# Designing a nanobody against Ribonuclease 3

The target is Ribonuclease 3 from Alphaproteobacteria.

Target sequence: MTFSALTKAEIGKLEQLLNHRFGDHQLLLRALTHASAVPKGPSYERLEFVGDRVLGLVLAEFFYQSCQSDDEGALSTRLHAAARQPTLAQVAQQLDIAPLVRVQTGIKAATNDSVMSDVMESLLAALYLDGGLEKVQQFVVAHWPLHIGAISQTEKDAKSRLQELAMKRGLALPRYRLISRSGADHEPVMVYGVEVEGFTEQQATGTSRKQAQQMAAAQLIDVMTVTGAGTSYDSARERNGSE

Starting nanobody, numbered sequentially along the chain: QVQLVESGGGSVQAGGSLRLSCAASGNLSGVLIFGWFRQAPGKEREGVAALVTVFSITYYADSVKGRFTVSLDNAKNTVYLQMNSLKPEDTALYYCAASKSLYGRLPLDPDLYGYWGQGTQVTVSA

Predicted complex (target, then binder):
Amino acid sequence: MTFSALTKAEIGKLEQLLNHRFGDHQLLLRALTHASAVPKGPSYERLEFVGDRVLGLVLAEFFYQSCQSDDEGALSTRLHAAARQPTLAQVAQQLDIAPLVRVQTGIKAATNDSVMSDVMESLLAALYLDGGLEKVQQFVVAHWPLHIGAISQTEKDAKSRLQELAMKRGLALPRYRLISRSGADHEPVMVYGVEVEGFTEQQATGTSRKQAQQMAAAQLIDVMTVTGAGTSYDSARERNGSE
Amino acid sequence: QVQLVESGGGSVQAGGSLRLSCAASGNLSGVLIFGWFRQAPGKEREGVAALVTVFSITYYADSVKGRFTVSLDNAKNTVYLQMNSLKPEDTALYYCAASKSLYGRLPLDPDLYGYWGQGTQVTVSA
């Protein structure tokens, strides 16, 4: 039973977005149908169940292969970030899926992250069932913000990252100092410096001690990763490619 | 540091074939995509083909689809570009490139890539 059948234009848009010519357009329509549109008919929930697992498989394999030094806990953290509702909703919004979703008259799918997330999963399921796992792999690589695992790494504050970098290279711990404090009491302007042995001190401005120190640490991390002094086992060698 | 060294360029008559090789060395941990680019005299560098190392997903410019094939030999850390049915318009300096990121840029956009080879010349005679 098909209510609000997909138009040729809608099918064309979906096939372009999913990079797949569907054999079963009813499956595609079901993936886009919220329960509010079909109170006693088939909607996307069973597809969402499948899509959640297919996405998880694709992301797990992706991180397993791309993050070979991560332990299982780190891999799980990356997977969770990439598969959570905000990420799915973001992908669905970037692809402009909302106008295609079948909902009860008066409901705005585009303003409901839960519906957008569910539809994204059900579309992945439809793609998997009609086109196979390789199609889902291609879609995820093309459209997912694959920096989600890196976001988990970057959520660690710059002070912590700098300390870890110094320790990894066998250097003394970073040292912070207040350079200046100015401005109104309720809007202070603070300048902090940070130094690590062998590198030029970096200074940064912030509206608090924590902000200024974080900014200075981030700058020193950049310097330590670019200048070469103490950055690698072979930092004393000059020639690129001599290794 | 990622070092990329191309080889296999040369001269060939239209309709012929060449296989380019790109030997990758150095710290390859985290390399997610390899790309082949080309630059003809007086033109901007353009993407030709790319291969994502995870799942071995490939991308091709429309001008080369069906004629060119990109592949990766993980054991040798070598990326290949098999170029068949070559045309004079394929004449260019060909570059191998690599990136440790897939986000924010299309696979055939040179700005995605942080590591580049020196290039190998391909010349196709009419």

All structures and binding outcomes here are computed predictions, and none comes from an experiment.

## CDR2 and the target helices

Does the F55Q mutant bind at least as well as the starting nanobody?

Result: No, its predicted binding falls far short. Binder F55 rests against target V58, E61, F62, Q137 and V141, whereas the mutant cannot be placed reliably. A polar amide is probably a poor substitute for an aromatic ring in this partly hydrophobic patch. The starting nanobody remains the working design.

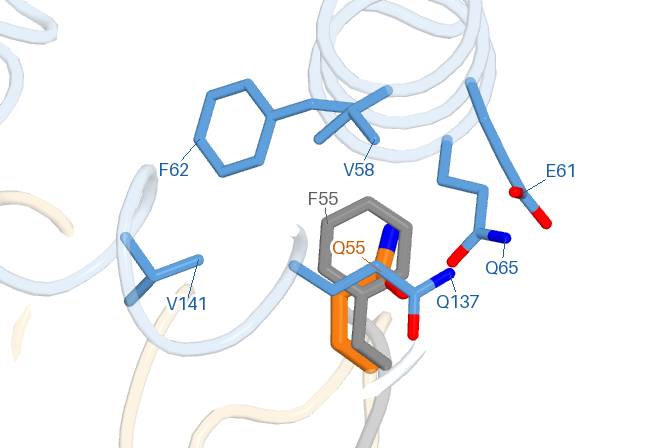
F55Q overlaid on the earlier pose near target V58, F62 and V141, with the old side chain gray, the new one orange and target residues blue. Each close-up shows one of several predicted models, with close polar atoms joined by dashes; the discussion ignores those that don't recur across predictions.

## CDR3 and its surroundings

Does D109N improve affinity for the target?

Result: Yes, predicted affinity improves, and this mutant becomes the working design. Binder D109 has no stable contact, while N109 grazes target V189 in a shifted pose. Removing the charge may help, but so light a contact does not explain the gain.

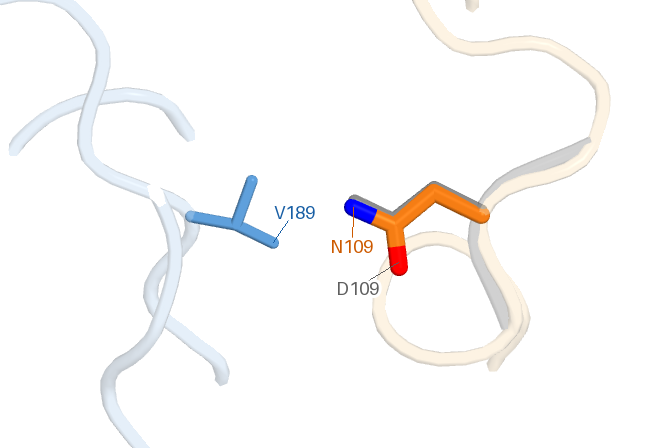
D109N beside target V189, with the old binder overlaid on the new pose.

Does G104N with L106P give the target a stronger partner than the working design?

Result: No, an equivalent one is predicted, so neither change is kept. In a different pose, binder position 104 trades light contact with target V141 and A142 for a hydrogen bond to Q203. Binder position 106 loses its faint touch on target V189.

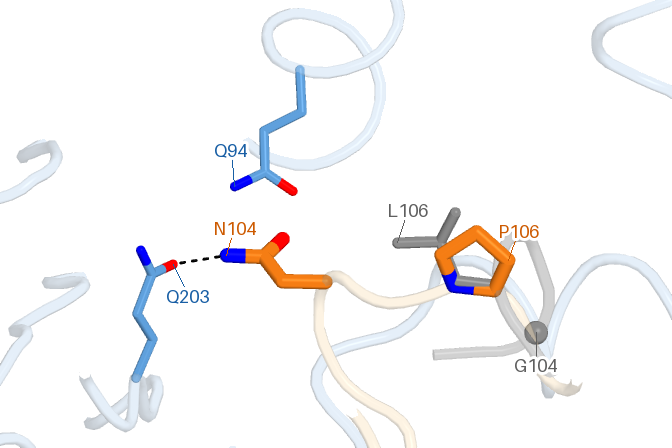
G104N and L106P with target Q94 and Q203, the old binder overlaid on the new pose.

## Across the binding loops

Would N27K with V52Y make a stronger or a weaker candidate?

Result: Weaker, the prediction suggests. The pose shifts, and binder position 27 loses its hydrogen bond to target D222. Binder Y52 still meets target V141, as the valine does. Either the lost bond or the bulkier ring could be responsible.

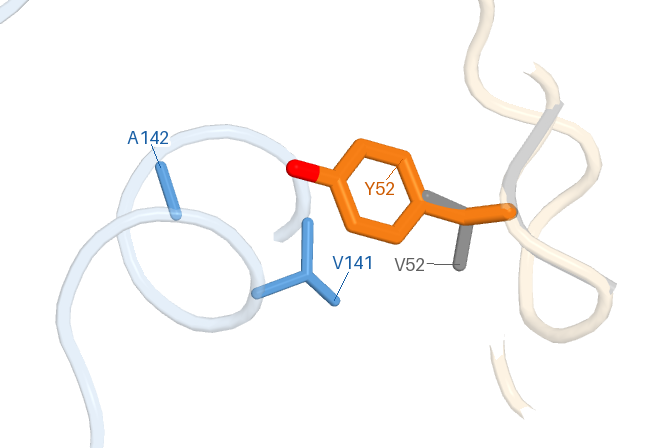
V52Y near target V141 and A142, with the old binder overlaid on the new pose.

Which binds more strongly, the working design or a mutant with G30P, F55H and R105W?

Result: The working design, by a wide predicted margin. There, binder G30 brushes target S66, binder F55 sits against the helices and binder R105 forms a salt bridge with target E187. The mutant has no dependable pose. The more polar histidine is a plausible cause, though its effect is not isolated.

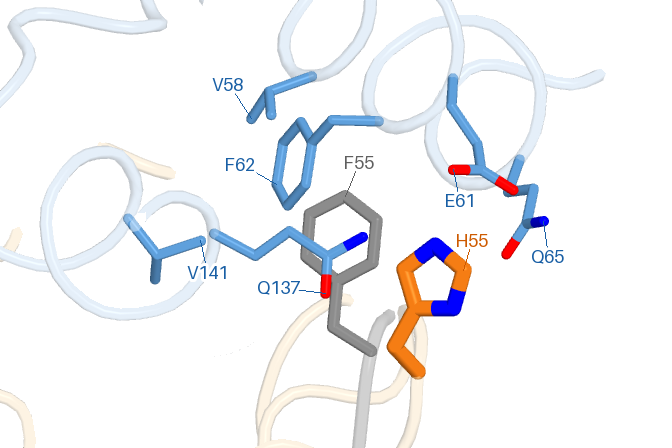
F55H among target V58, E61, F62, Q137 and V141.

For binding, would I be glad or sorry to order I57L, Y103L and D111E together?

Result: Probably sorry, as predicted binding worsens. In a shifted pose, binder L57 keeps target Q138 and V141 but exchanges Q137 for E134. Binder position 103 leaves target T207 and only skims W144 and P145, while binder position 111 loses its hydrogen bond to target S182. No single change can be blamed.

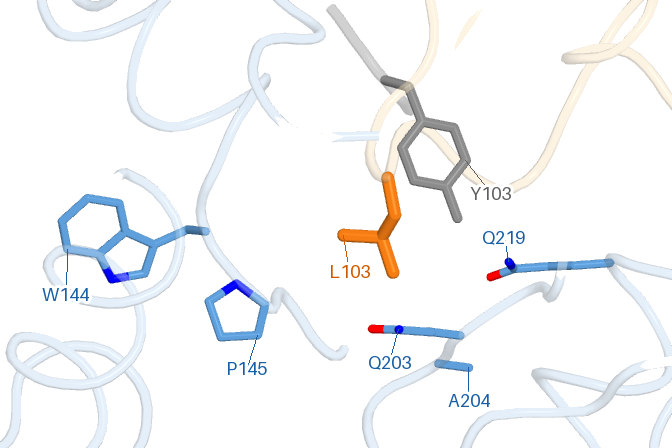
Y103L with target W144, P145 and Q203, the old binder overlaid on the new pose.

## CDR2 and the flanks of CDR3

Is the N109Y mutant at least as good as the working design?

Result: Yes, it roughly matches it in predicted binding, but it is not adopted. Binder N109 only grazes target V189, whereas the tyrosine lies against target S235, A236 and R239 in a shifted pose. Added contact need not mean a better design.

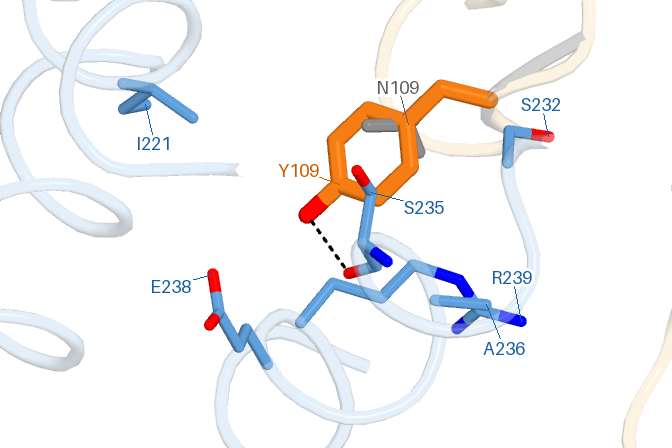
N109Y near target S235, A236 and R239, with the old binder overlaid on the new pose.

Do F55N and L112S together improve affinity?

Result: No, computed affinity drops. In a different pose, binder N55 retains only glancing contact with target F62 and V141, and binder position 112 loses target V189. Asparagine seems too small and polar to replace the ring, although both changes may matter.

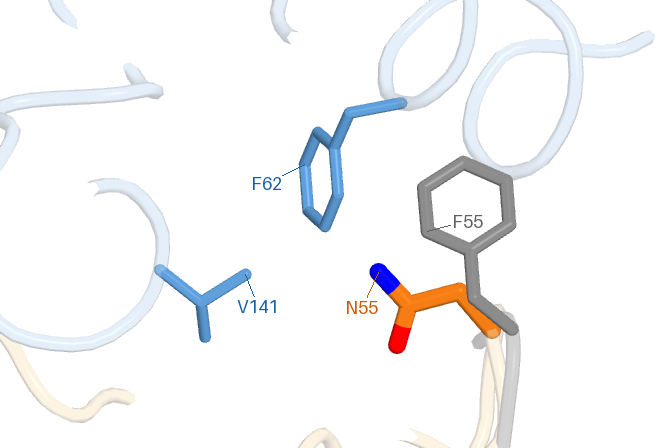
F55N near target F62 and V141, with the old binder overlaid on the new pose.

Do I57L, S101E and L112Q give the target a stronger partner?

Result: Yes, a stronger one is predicted, and all three changes join the working design. Binder L57 adds target E134 to the existing Q137, Q138 and V141 contacts. Binder E101 hydrogen-bonds to target H147, replacing faint contacts with T205 and M215, while binder position 112 releases target V189.

As the pose shifts, binder Y59 settles against target Q138 and bonds to its backbone, and binder G104 gains a backbone-to-backbone hydrogen bond with target W144. The benefit may come from this reseating as a whole.

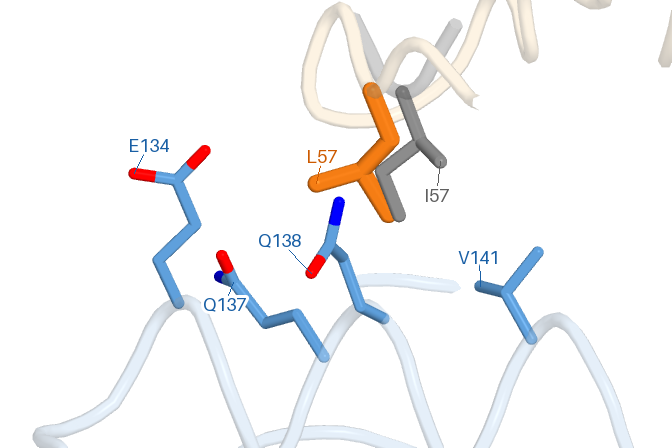
I57L among target E134, Q137, Q138 and V141.

Would F55I with R105F be a stronger or a weaker candidate?

Result: Far weaker, by prediction. Binder R105 now only brushes target A142, while binder F55 still holds its broad patch. The mutant cannot be positioned with confidence. Position 55 has more to lose, which suggests that hydrophobicity without the flat ring is insufficient.

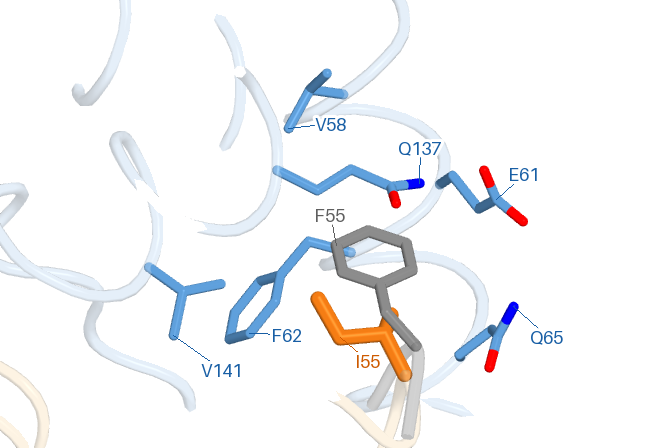
F55I overlaid on the earlier pose near target V58, F62 and V141.

## Along target residues 138 to 148

How does I33V with L106G rank against the working design?

Result: The mutant is predicted to bind more strongly and becomes the working design. Binder position 33 has no lasting target contact before or after. Binder G106 keeps the backbone hydrogen bond to target A142 without leucine's packing, and binder Y59 now reaches that alanine. Binder F55 and L57 lose target V58 and E134, respectively. Smaller side chains may let the loops settle, but the contacts do not establish why.

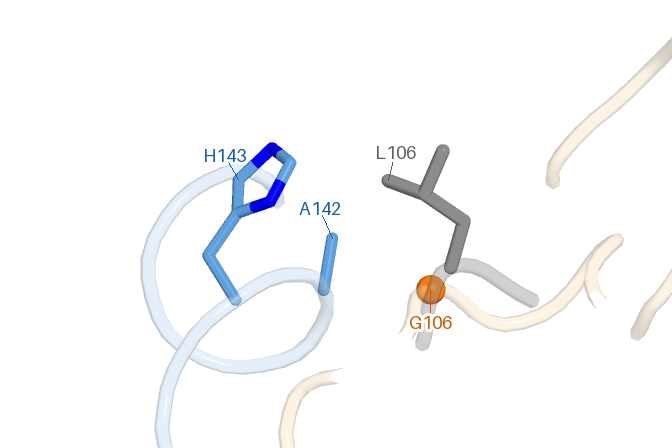
L106G beside target A142 and H143.

Would I be glad or sorry to order F55A with Y59N?

Result: Probably sorry, since predicted binding is much worse, with no trustworthy pose. Both changes remove rings that cover the target helices: binder F55 on target E61, F62, Q137 and V141, and binder Y59 on target Q138 and A142. The short replacements presumably cannot span these surfaces.

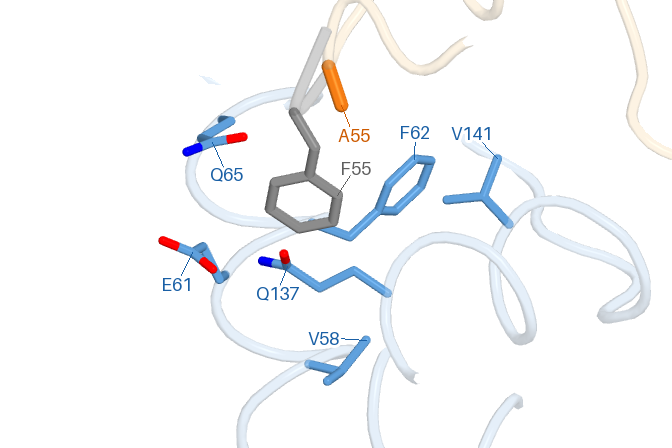
F55A among target E61, F62, Q137 and V141.

Does L102Q with Y103F at least match the working design?

Result: No, its modelled binding falls short. Binder L102 nestles against target F62 and L146 and pairs with the L146 backbone. In the mutant, binder Q102 instead contacts and hydrogen-bonds to target H147. Binder position 103, previously skimming target W144 and P145, takes over the F62 contact and L146 bond.

Although binder L32 gains target S66, the backbone bonds from binder G104 and G106 disappear. The loop appears to slip out of register.

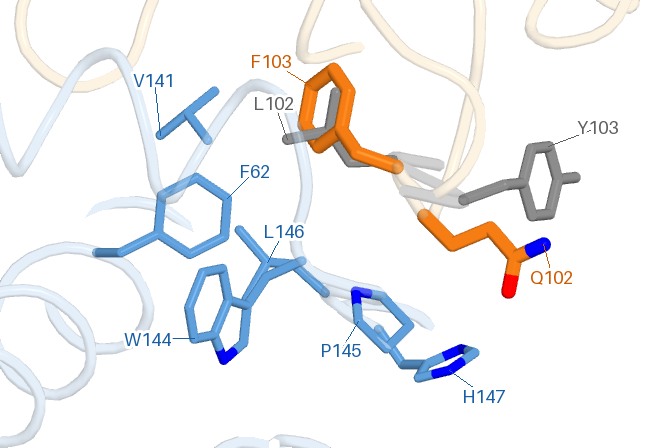
L102Q and Y103F near target F62, W144, L146 and H147.

Do T58I and Y59D improve affinity?

Result: No, predicted affinity drops sharply. Both binder positions lose their hydrogen bonds to target Q138, and the tyrosine's packing against Q138 and A142 vanishes. New contacts elsewhere, with target V58, V141 and H147, apparently cannot compensate.

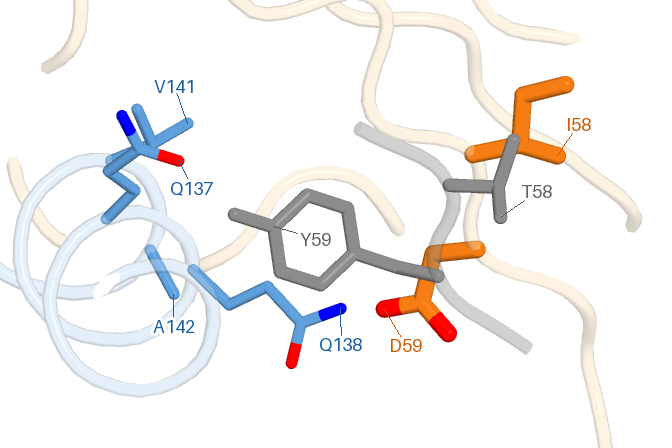
T58I and Y59D near target Q137, Q138, V141 and A142.

Does G30E with L102M give the target a stronger partner?

Result: No, an equivalent one is predicted, and the working design stays. Binder position 30 grazes target I148 either way. Binder M102 preserves the packing and backbone bond with target L146 while swapping F62 for V141. Binder V54 and F55 gain target S66 and Q65, respectively. Methionine plausibly fills leucine's hydrophobic role.

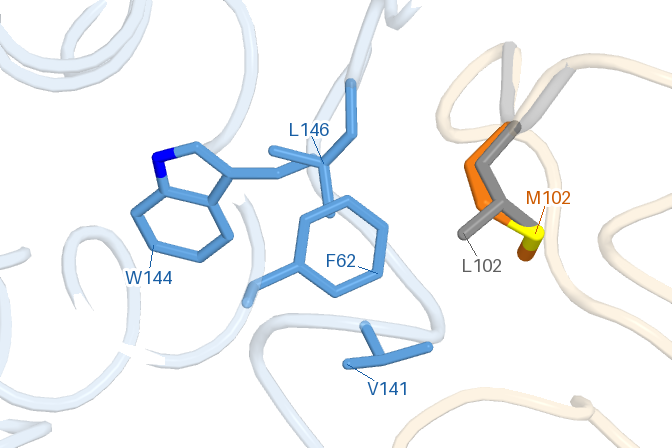
L102M near target F62, V141, W144 and L146.

Would Y103L with R105I be a stronger or a weaker candidate?

Result: Stronger, the prediction suggests, and both changes are kept. Before and after, binder position 103 only skims target W144 and P145, and binder position 105 brushes target A142. These contacts leave the gain unexplained.

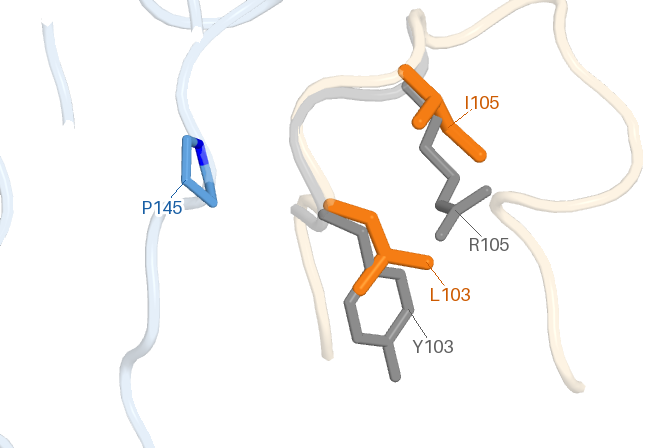
Y103L and R105I near target P145.

## What the target wants

The best design carries I33V, I57L, S101E, Y103L, R105I, L106G, D109N and L112Q. It is predicted to bind far better than the start, with a confidently modelled interface.

Final sequence: QVQLVESGGGSVQAGGSLRLSCAASGNLSGVLVFGWFRQAPGKEREGVAALVTVFSLTYYADSVKGRFTVSLDNAKNTVYLQMNSLKPEDTALYYCAASKELLGIGPLNPDQYGYWGQGTQVTVSA

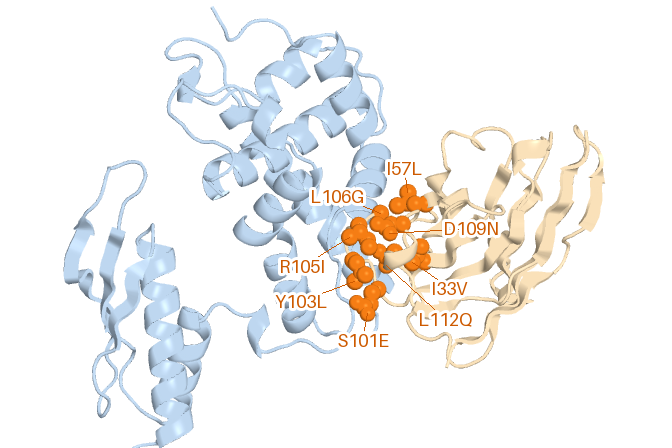
The final complex, with the target pale blue, the binder pale orange and side chains that differ from the start as orange spheres.

The predictions favor hydrophobic cover over target F62 and V141, supplied by binder L32, V52, V54, F55, L57 and L102. Phenylalanine is preferred at binder position 55, where every mutant tried fares worse, though only F55Q is tested alone. Position 102 appears to suit leucine or methionine. Binder T58 and Y59 add hydrogen bonds to target Q138, with the tyrosine ring also covering target A142.

In CDR3, the predictions favor backbone pairing of binder L102, G104 and G106 with target L146, W144 and A142, respectively, along with leucine and isoleucine together at binder positions 103 and 105. They argue against replacing binder F55, giving up the T58 and Y59 contacts, or disturbing that backbone pairing, as happens when polar Q102 accompanies F103.